# Nanobody substitutions against a DUF4326 domain-containing protein

Target, a DUF4326 domain-containing protein from a marine sediment metagenome: MMAVVLNRRDLPRGVIPPGAVYVGRPTKWGNPFPLTGLVMAVGTPERERHQAVVEQYRRWIQTQPHLMASLRDLSCKDLVCWCSPLPCHADVLLELAAEAAG

Starting nanobody (VHH): QVQLQESGGGLVQAGGSLRLSCAASGNGLSNLIMGWYRQAPGKEREFVAGIQGSSTDYADSVKGRFTISRDNAKNTVYLQMNSLKPEDTAVYYCAALNYDNGNEYWGQGTQVTVSS

Computed backbone of the complex, before any changes:
């Protein structure tokens, strides 16, 4: 059984699938780095802008002991966000949660 | 189409308590995920507490001291802040997301100042 990142737009309205967790704002897992907060060249493709924000999240979450300790709560659960298939902080969470499970 | 109005901020001595309120109005209030963020001068905005249905979550720095709750009849979310410390000084923002469409809403913020 392999957990995946789901885009909320692809899911039925009003329902989070059983065993899935919404990880966007305003939950503690939400990415605190807005696209508008990064210095990017004018005309940078959308995917690259999203990737930059995701890399900022990756560095940041590893400095957050309380979030790192809570990753086990996400183990084996599909993660719901709004960005997929664009790069998404949920990709980082999925990867780190799998590592925490061991 | 959703407006959020915070209230309840102010000046308080360390060890004291405050209760923040966030009233939601407008359309599409039935599927809101709501929470509180705060931003101290010169620092990044940070998550404080969130509520979805009956499920609540907290930043570790406030766990055991702050409680988030919701009154669905009033479309209002509360943040009860106890045992306040000077490092809790910040502008507190109410945030909401409509789970069905992804629209994100923010209040204007309310200042909380904790003096030593």
């Amino acid at each position: 059984m392999m957990a995946v990142v789901l885009n909320r737009r692809d899911l039925p309205r009003g329902v989070i699938p059983p065993g899935a967790v919404y990880v966007g704002r305003p939950t503690k897992w939400g990415n605190p780095f807005p696209l508008t907060g990064l210095v990017m060249a004018v005309g940078t493709p959308e995917r690259e802008r999203h990737q930059a924000v995701v890399e900022q999240y990756r560095r940041w979450i590893q400095t957050q002991p309380h979030l790192m300790a809570s990753l086990r709560d996400l183990s084996c659960k599909d993660l719901v966000c709004w960005c997929s298939p664009l790069p998404c902080h949920a990709d980082v969470l999925l990867e780190l949660a799998a590592e925490a499970a061991g | 189409q959703v407006q959020l109005q915070e209230s309840g901020g102010g000046l308080v001595q360390a060890g004291g308590s405050l209760r923040l309120s966030c009233a939601a109005s407008g359309n599409g209030l039935s599927n809101l995920i709501m929470g509180w963020y705060r931003q101290a001068p010169g620092k990044e905005r940070e998550f404080v507490a969130g509520i979805q249905g009956s499920s609540t979550d907290y930043a570790d720095s406030v766990k055991g001291r702050f409680t988030i709750s919701r009154d669905n009849a009033k479309n209002t979310v509360y943040l009860q802040m106890n045992s306040l410390k000077p490092e809790d000084t910040a502008v507190y923002y109410c945030a909401a997301l409509n789970y069905d469409n992804g629209n994100e809403y923010w209040g204007q913020g309310t200042q909380v100042t904790v003096s030593s």

The site comprised target residues R8 and H66 in helices, Y22 in a strand, and R13, G14, I16, R25, P26, T27, K28 and W82 in loops. Numbering is sequential along each chain and follows no antibody scheme.

None of these binders was made or tested; all structures and outcomes were computed. Each design was built on, and compared with, the baseline, meaning the best design up to that point. All substitutions were in the binder.

## CDR3 and position 34 of CDR1

Y99L, in CDR3, gave essentially no change in predicted affinity. Leucine kept the tyrosine's backbone hydrogen bond to target R8 and its packing against Y22, but lost packing against R8 and I16. Elsewhere, binder K63 came close to the like-charged target K28. The aromatic ring appeared dispensable, but the baseline remained the starting sequence.

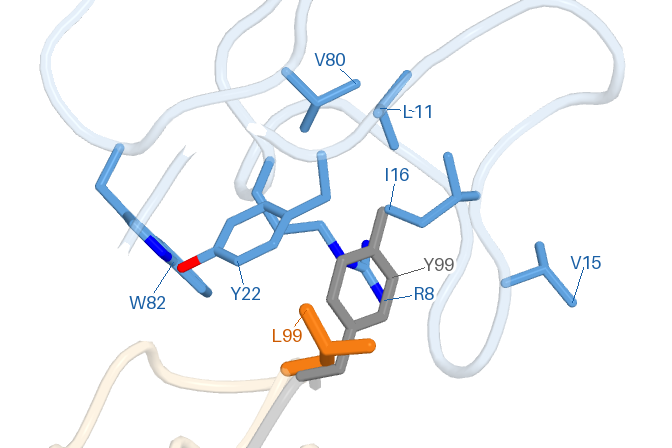
Y99L, with the old side chain in gray, the new one in orange, and target residues including R8, I16 and Y22 in blue. These views use one predicted model apiece and draw its polar contacts as dashes; some don't hold up in repeat predictions, and the text doesn't count them.

The model suggested that M34Y, in CDR1, left affinity higher than before. Both side chains only grazed target P26, while binder N101 gained a backbone hydrogen bond to target R9. The effect may have been indirect, with the ring helping to position the binding loops. M34Y entered the baseline.

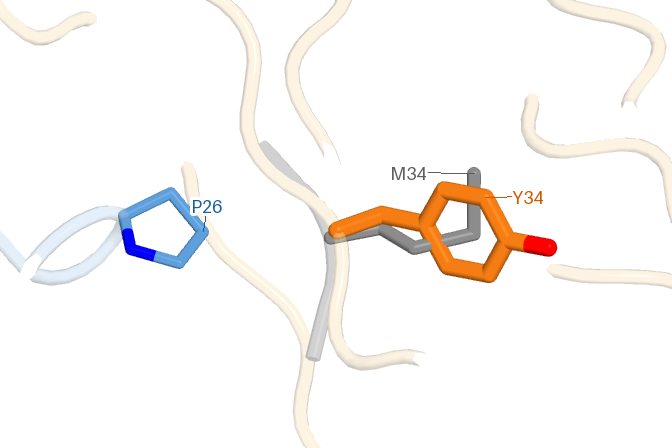
M34Y beside target P26.

For G102W, in CDR3, the computed verdict was a severely impaired binder. Glycine had lain at the edge of target W82, and with tryptophan the complex could not be modelled reliably. There may have been no room for the ring, or the loop may have needed glycine's backbone freedom. The substitution was dropped.

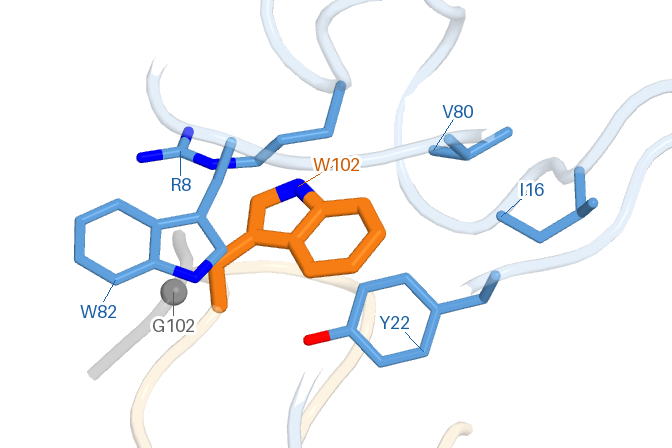
G102W with target residues including Y22 and W82.

The Y34L variant was predicted to bind worse. Leucine made the same marginal contact with target P26 as tyrosine, so the contacts did not explain the difference. Y34 stayed.

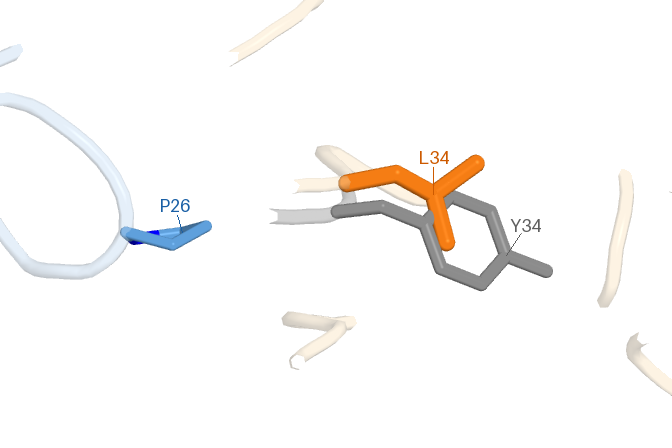
Y34L beside target P26.

The predicted outcome of Y99L together with N101M, both in CDR3, was an improvement. L99 kept the backbone hydrogen bond to target R8 and packed against I16 and Y22. M101 gave up the asparagine's backbone hydrogen bond to target R9 and only brushed R13 and W82. Y99L had been neutral on an earlier baseline, but N101M was never tried alone, so the gain could be assigned only to the pair. Both were carried forward.

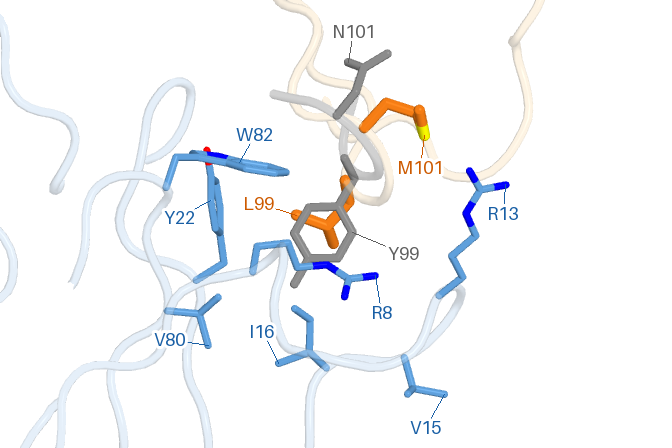
Y99L and N101M with target residues including R8, R13, I16, Y22 and W82.

## CDR3 against the target's arginines and aromatics

D100Y gave a large loss in predicted affinity. The aspartate had formed a salt bridge with target R8, packed against R13 and hydrogen-bonded to the G14 backbone. Tyrosine rested against R8 and G14 without either polar interaction, apparently a poor exchange in this positively charged patch. D100 was retained.

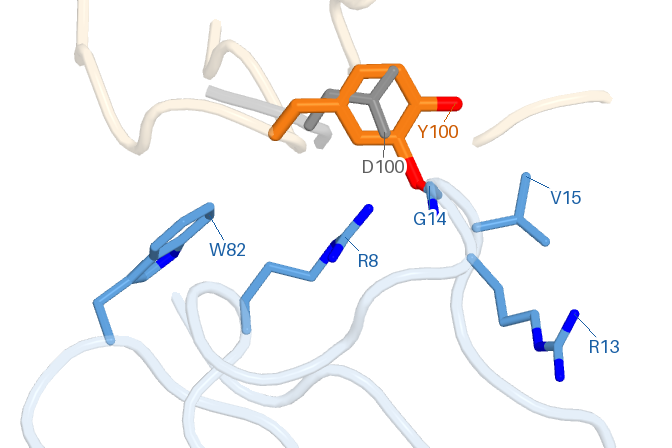
D100Y with target residues including R8, R13 and G14.

According to the model, D100G left affinity far lower than before. Glycine lost the same salt bridge and hydrogen bond, making only faint contact with target R8, R13, G14 and W82. With both a large and a minimal replacement faring badly, the missing carboxylate was the likely common cause. The baseline was unchanged.

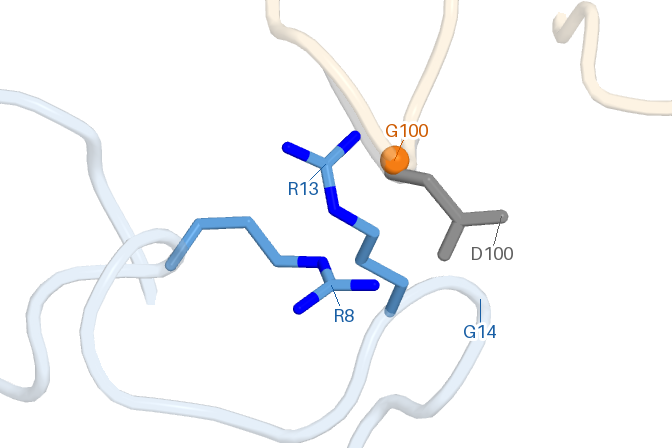
D100G with target R8, R13 and G14.

The prediction for L99S was a much weaker binder. Leucine had packed against target I16 and Y22, whereas serine yielded no dependable model of the complex. Since tyrosine and leucine were both accepted, the position probably needed a sizeable hydrophobic group to cover this surface. L99 stayed.

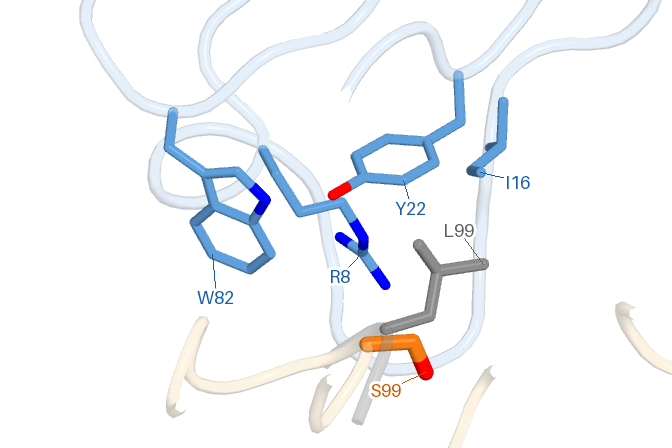
L99S with target R8, I16, Y22 and W82.

The L97F variant, also in CDR3, was expected to bind far worse. Leucine had sat against the rings of target Y22 and W82, and with phenylalanine the binder's placement became uncertain. Phenylalanine is also hydrophobic, so its size or flat shape was the likelier problem. It was not kept.

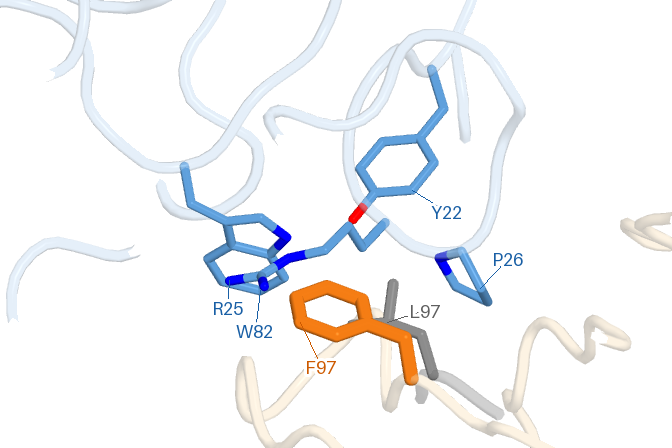
L97F with target Y22, R25, P26 and W82.

The modelled outcome of D100Y with G102F was a large loss. No reliable binding arrangement emerged to replace the contacts of D100 with target R8, R13 and G14, or of G102 with W82. D100Y had been very damaging alone, so the pair revealed little about G102F. Neither was kept.

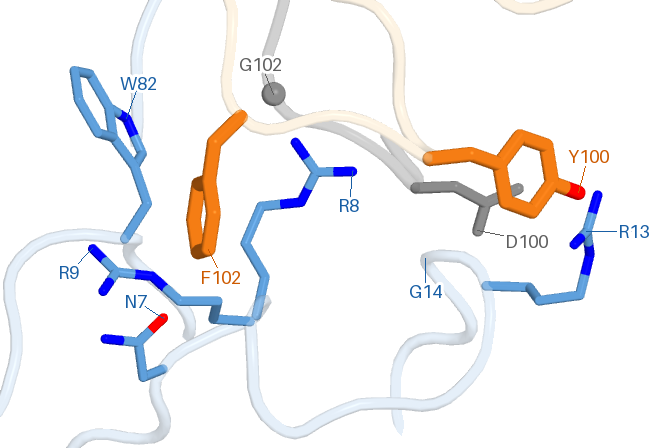
D100Y and G102F with target residues including R8, R13, G14 and W82.

## Position 34 and the CDR3 residues near target W82

Y34L, now on the baseline containing L99 and M101, gave a large drop in predicted affinity. Once again, both residues made only slight contact with target P26. The penalty exceeded the earlier one, with nothing in the contacts to say why. Y34 remained.

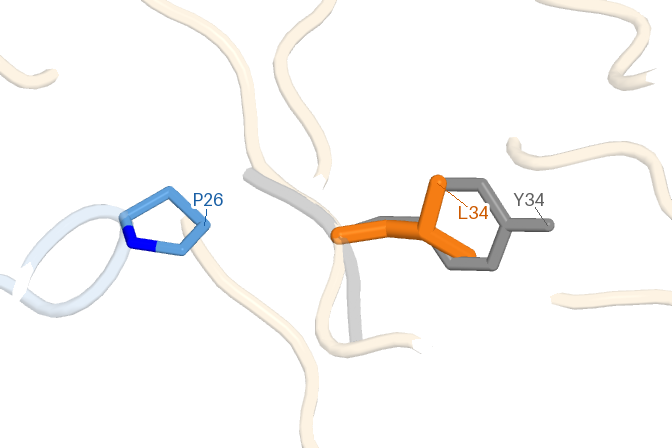
Y34L next to target P26.

The model put the affinity of G102E far below the baseline. This was despite a new salt bridge to target R9 and packing against W82, which glycine had only skimmed. Every design that replaced G102 fared badly, suggesting that the loop's shape or the available space mattered more than added contacts. Glycine stayed.

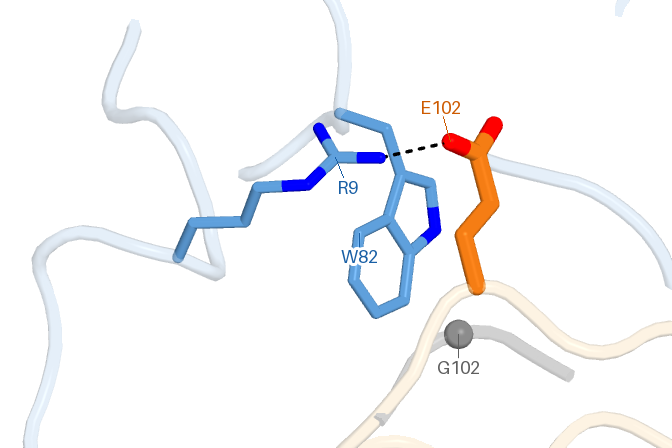
G102E with target R9 and W82.

For Y34F, the computed verdict was a roughly equivalent binder. The light contact with target P26 persisted. Tyrosine had outperformed methionine and leucine, while phenylalanine matched it, so the aromatic ring seemed to matter more than the hydroxyl. The baseline kept Y34.

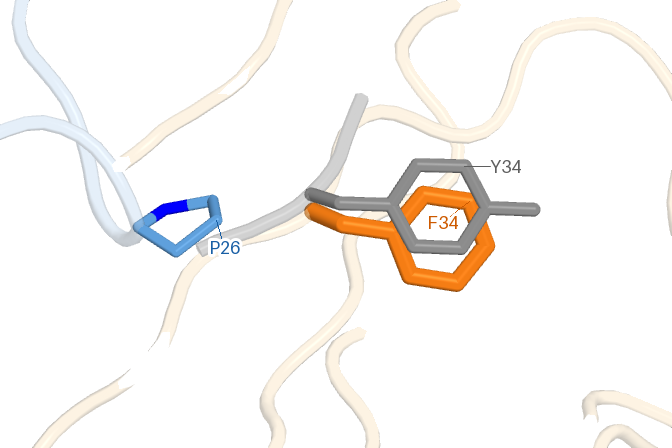
Y34F beside target P26.

The L97E variant was predicted to bind much worse. Glutamate replaced leucine's packing with hydrogen bonds to target Y22 and W82, and binder L99 lost its packing against target I16. The new bonds probably could not repay the cost of removing water from a charge at this hydrophobic spot. L97 was retained.

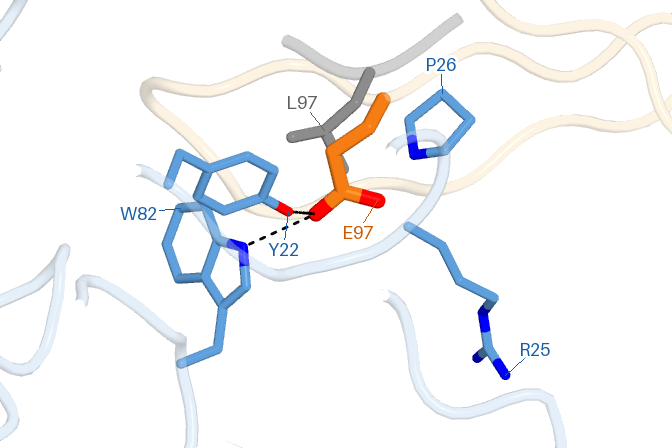
L97E with target Y22, R25, P26 and W82.

The predicted outcome of D100Y with M101Y was a steep loss. Y100 lay against target R13 and G14, lacking the aspartate's salt bridge to R8 and hydrogen bond to G14. Y101 packed against and hydrogen-bonded to target R13, which methionine had hardly reached. These contacts did not rescue D100Y, and the effect of M101Y alone remained unknown. Both were discarded.

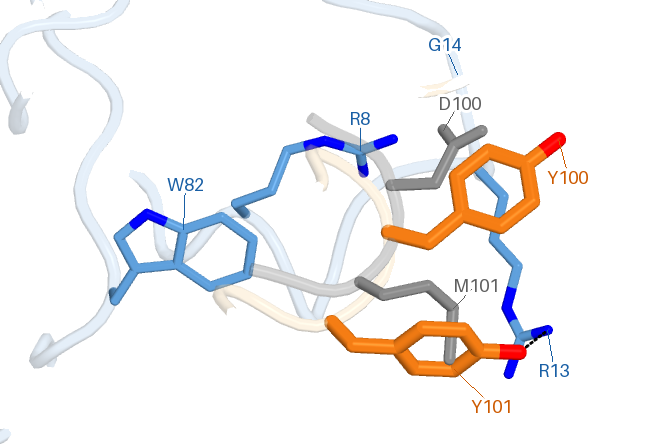
D100Y and M101Y with target R8, R13, G14 and W82.

## CDR2 and position 101 of CDR3

Q52E, in CDR2, gave a gain in predicted affinity. Glutamine and glutamate both only grazed target I16 and Y22. Elsewhere, binder N31 gained a hydrogen bond to the target G14 backbone, and binder D60 gained one to target H66. A small shift in how the binder sat, or general attraction to this basic surface, might have been responsible. Q52E joined the baseline.

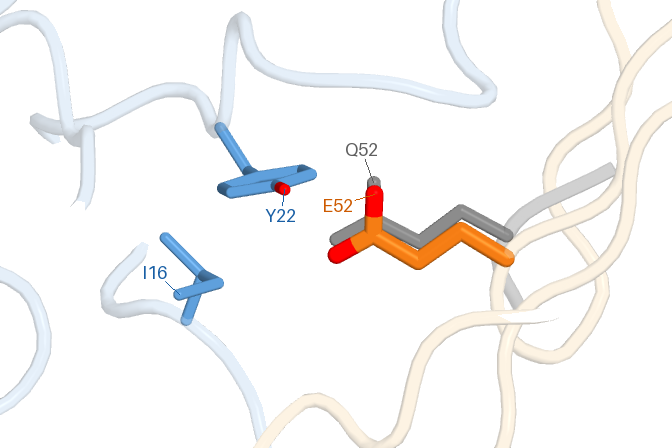
Q52E with target I16 and Y22.

The model suggested that M101F left affinity about where it was. Phenylalanine packed against target R13, where methionine had made only glancing contact with R13 and W82, but the hydrogen bond from binder D60 to target H66 disappeared. Position 101 seemed able to accept either hydrophobic side chain. M101 stayed.

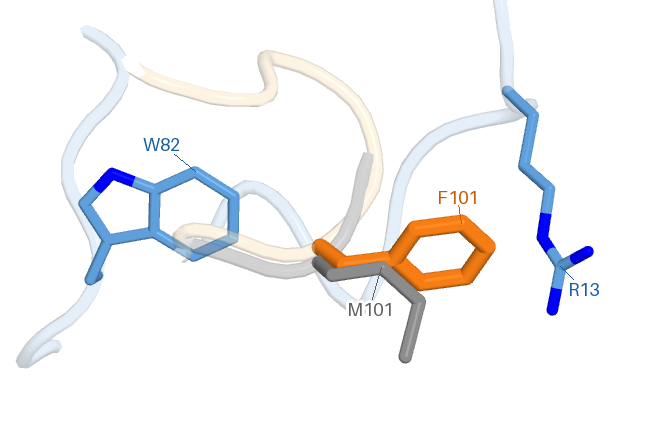
M101F with target R13 and W82.

For D57K, in CDR2, the computed verdict was a greatly weakened binder. Aspartate had packed against target K28 and formed a salt bridge with it, while lysine made no consistent contact with the target. Binder Y37 gained a hydrogen bond to the target T27 backbone, but this apparently did not offset replacing an attractive charge with a repulsive one. D57 was retained.

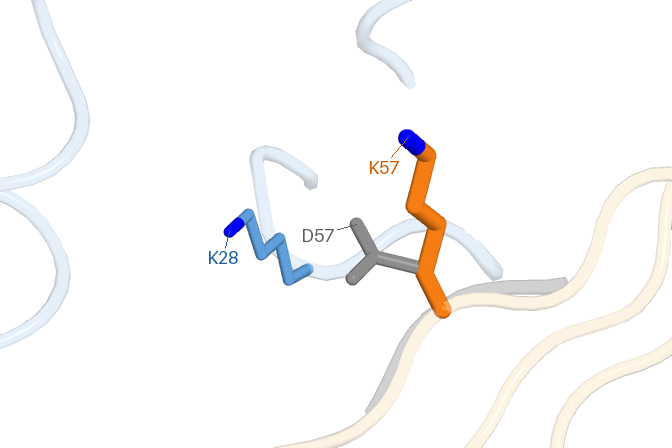
D57K with target K28.

## The complete interface

The best design carried M34Y, Q52E, Y99L and N101M. It was predicted to bind far better than the starting nanobody, and its interface was modelled with confidence.

Final sequence: QVQLQESGGGLVQAGGSLRLSCAASGNGLSNLIYGWYRQAPGKEREFVAGIEGSSTDYADSVKGRFTISRDNAKNTVYLQMNSLKPEDTAVYYCAALNLDMGNEYWGQGTQVTVSS

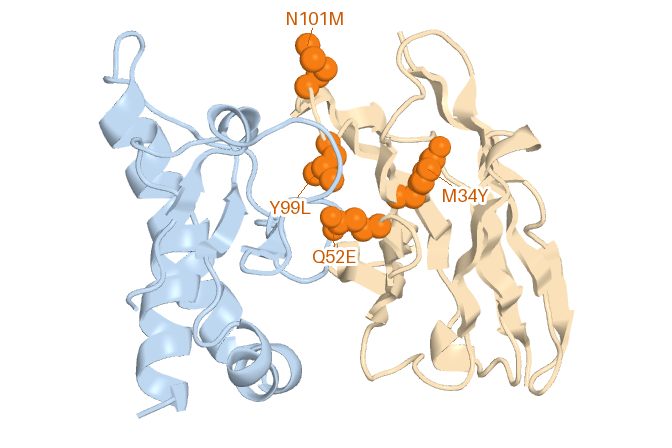
The final complex, with the target in pale blue, the binder in pale orange, and side chains that differ from the start as orange spheres.

## What the target wants from a binder

The predictions favored acidic side chains opposite the target's basic residues: binder D100 against target R8 and the G14 backbone, and binder D57 against target K28. Binder E104 also paired with target R25, although it was never varied.

On the target's hydrophobic surface, they favored leucine at binder position 97 against Y22 and W82, and leucine or tyrosine at 99 against I16 and Y22. Binder I33, Y37 and F47 covered target Y22 and P26 to K28, but were likewise never substituted.

At positions with little direct contact, the predictions favored an aromatic ring at binder position 34, glutamate over glutamine at 52, and glycine at 102. Position 101 accepted methionine or phenylalanine.

The changes they disfavored were removing the carboxylate at 100, reversing the charge at 57, placing phenylalanine or glutamate at 97, shrinking 99 to serine, putting leucine at 34, and replacing G102. New hydrogen bonds or salt bridges did not by themselves mean better predicted binding.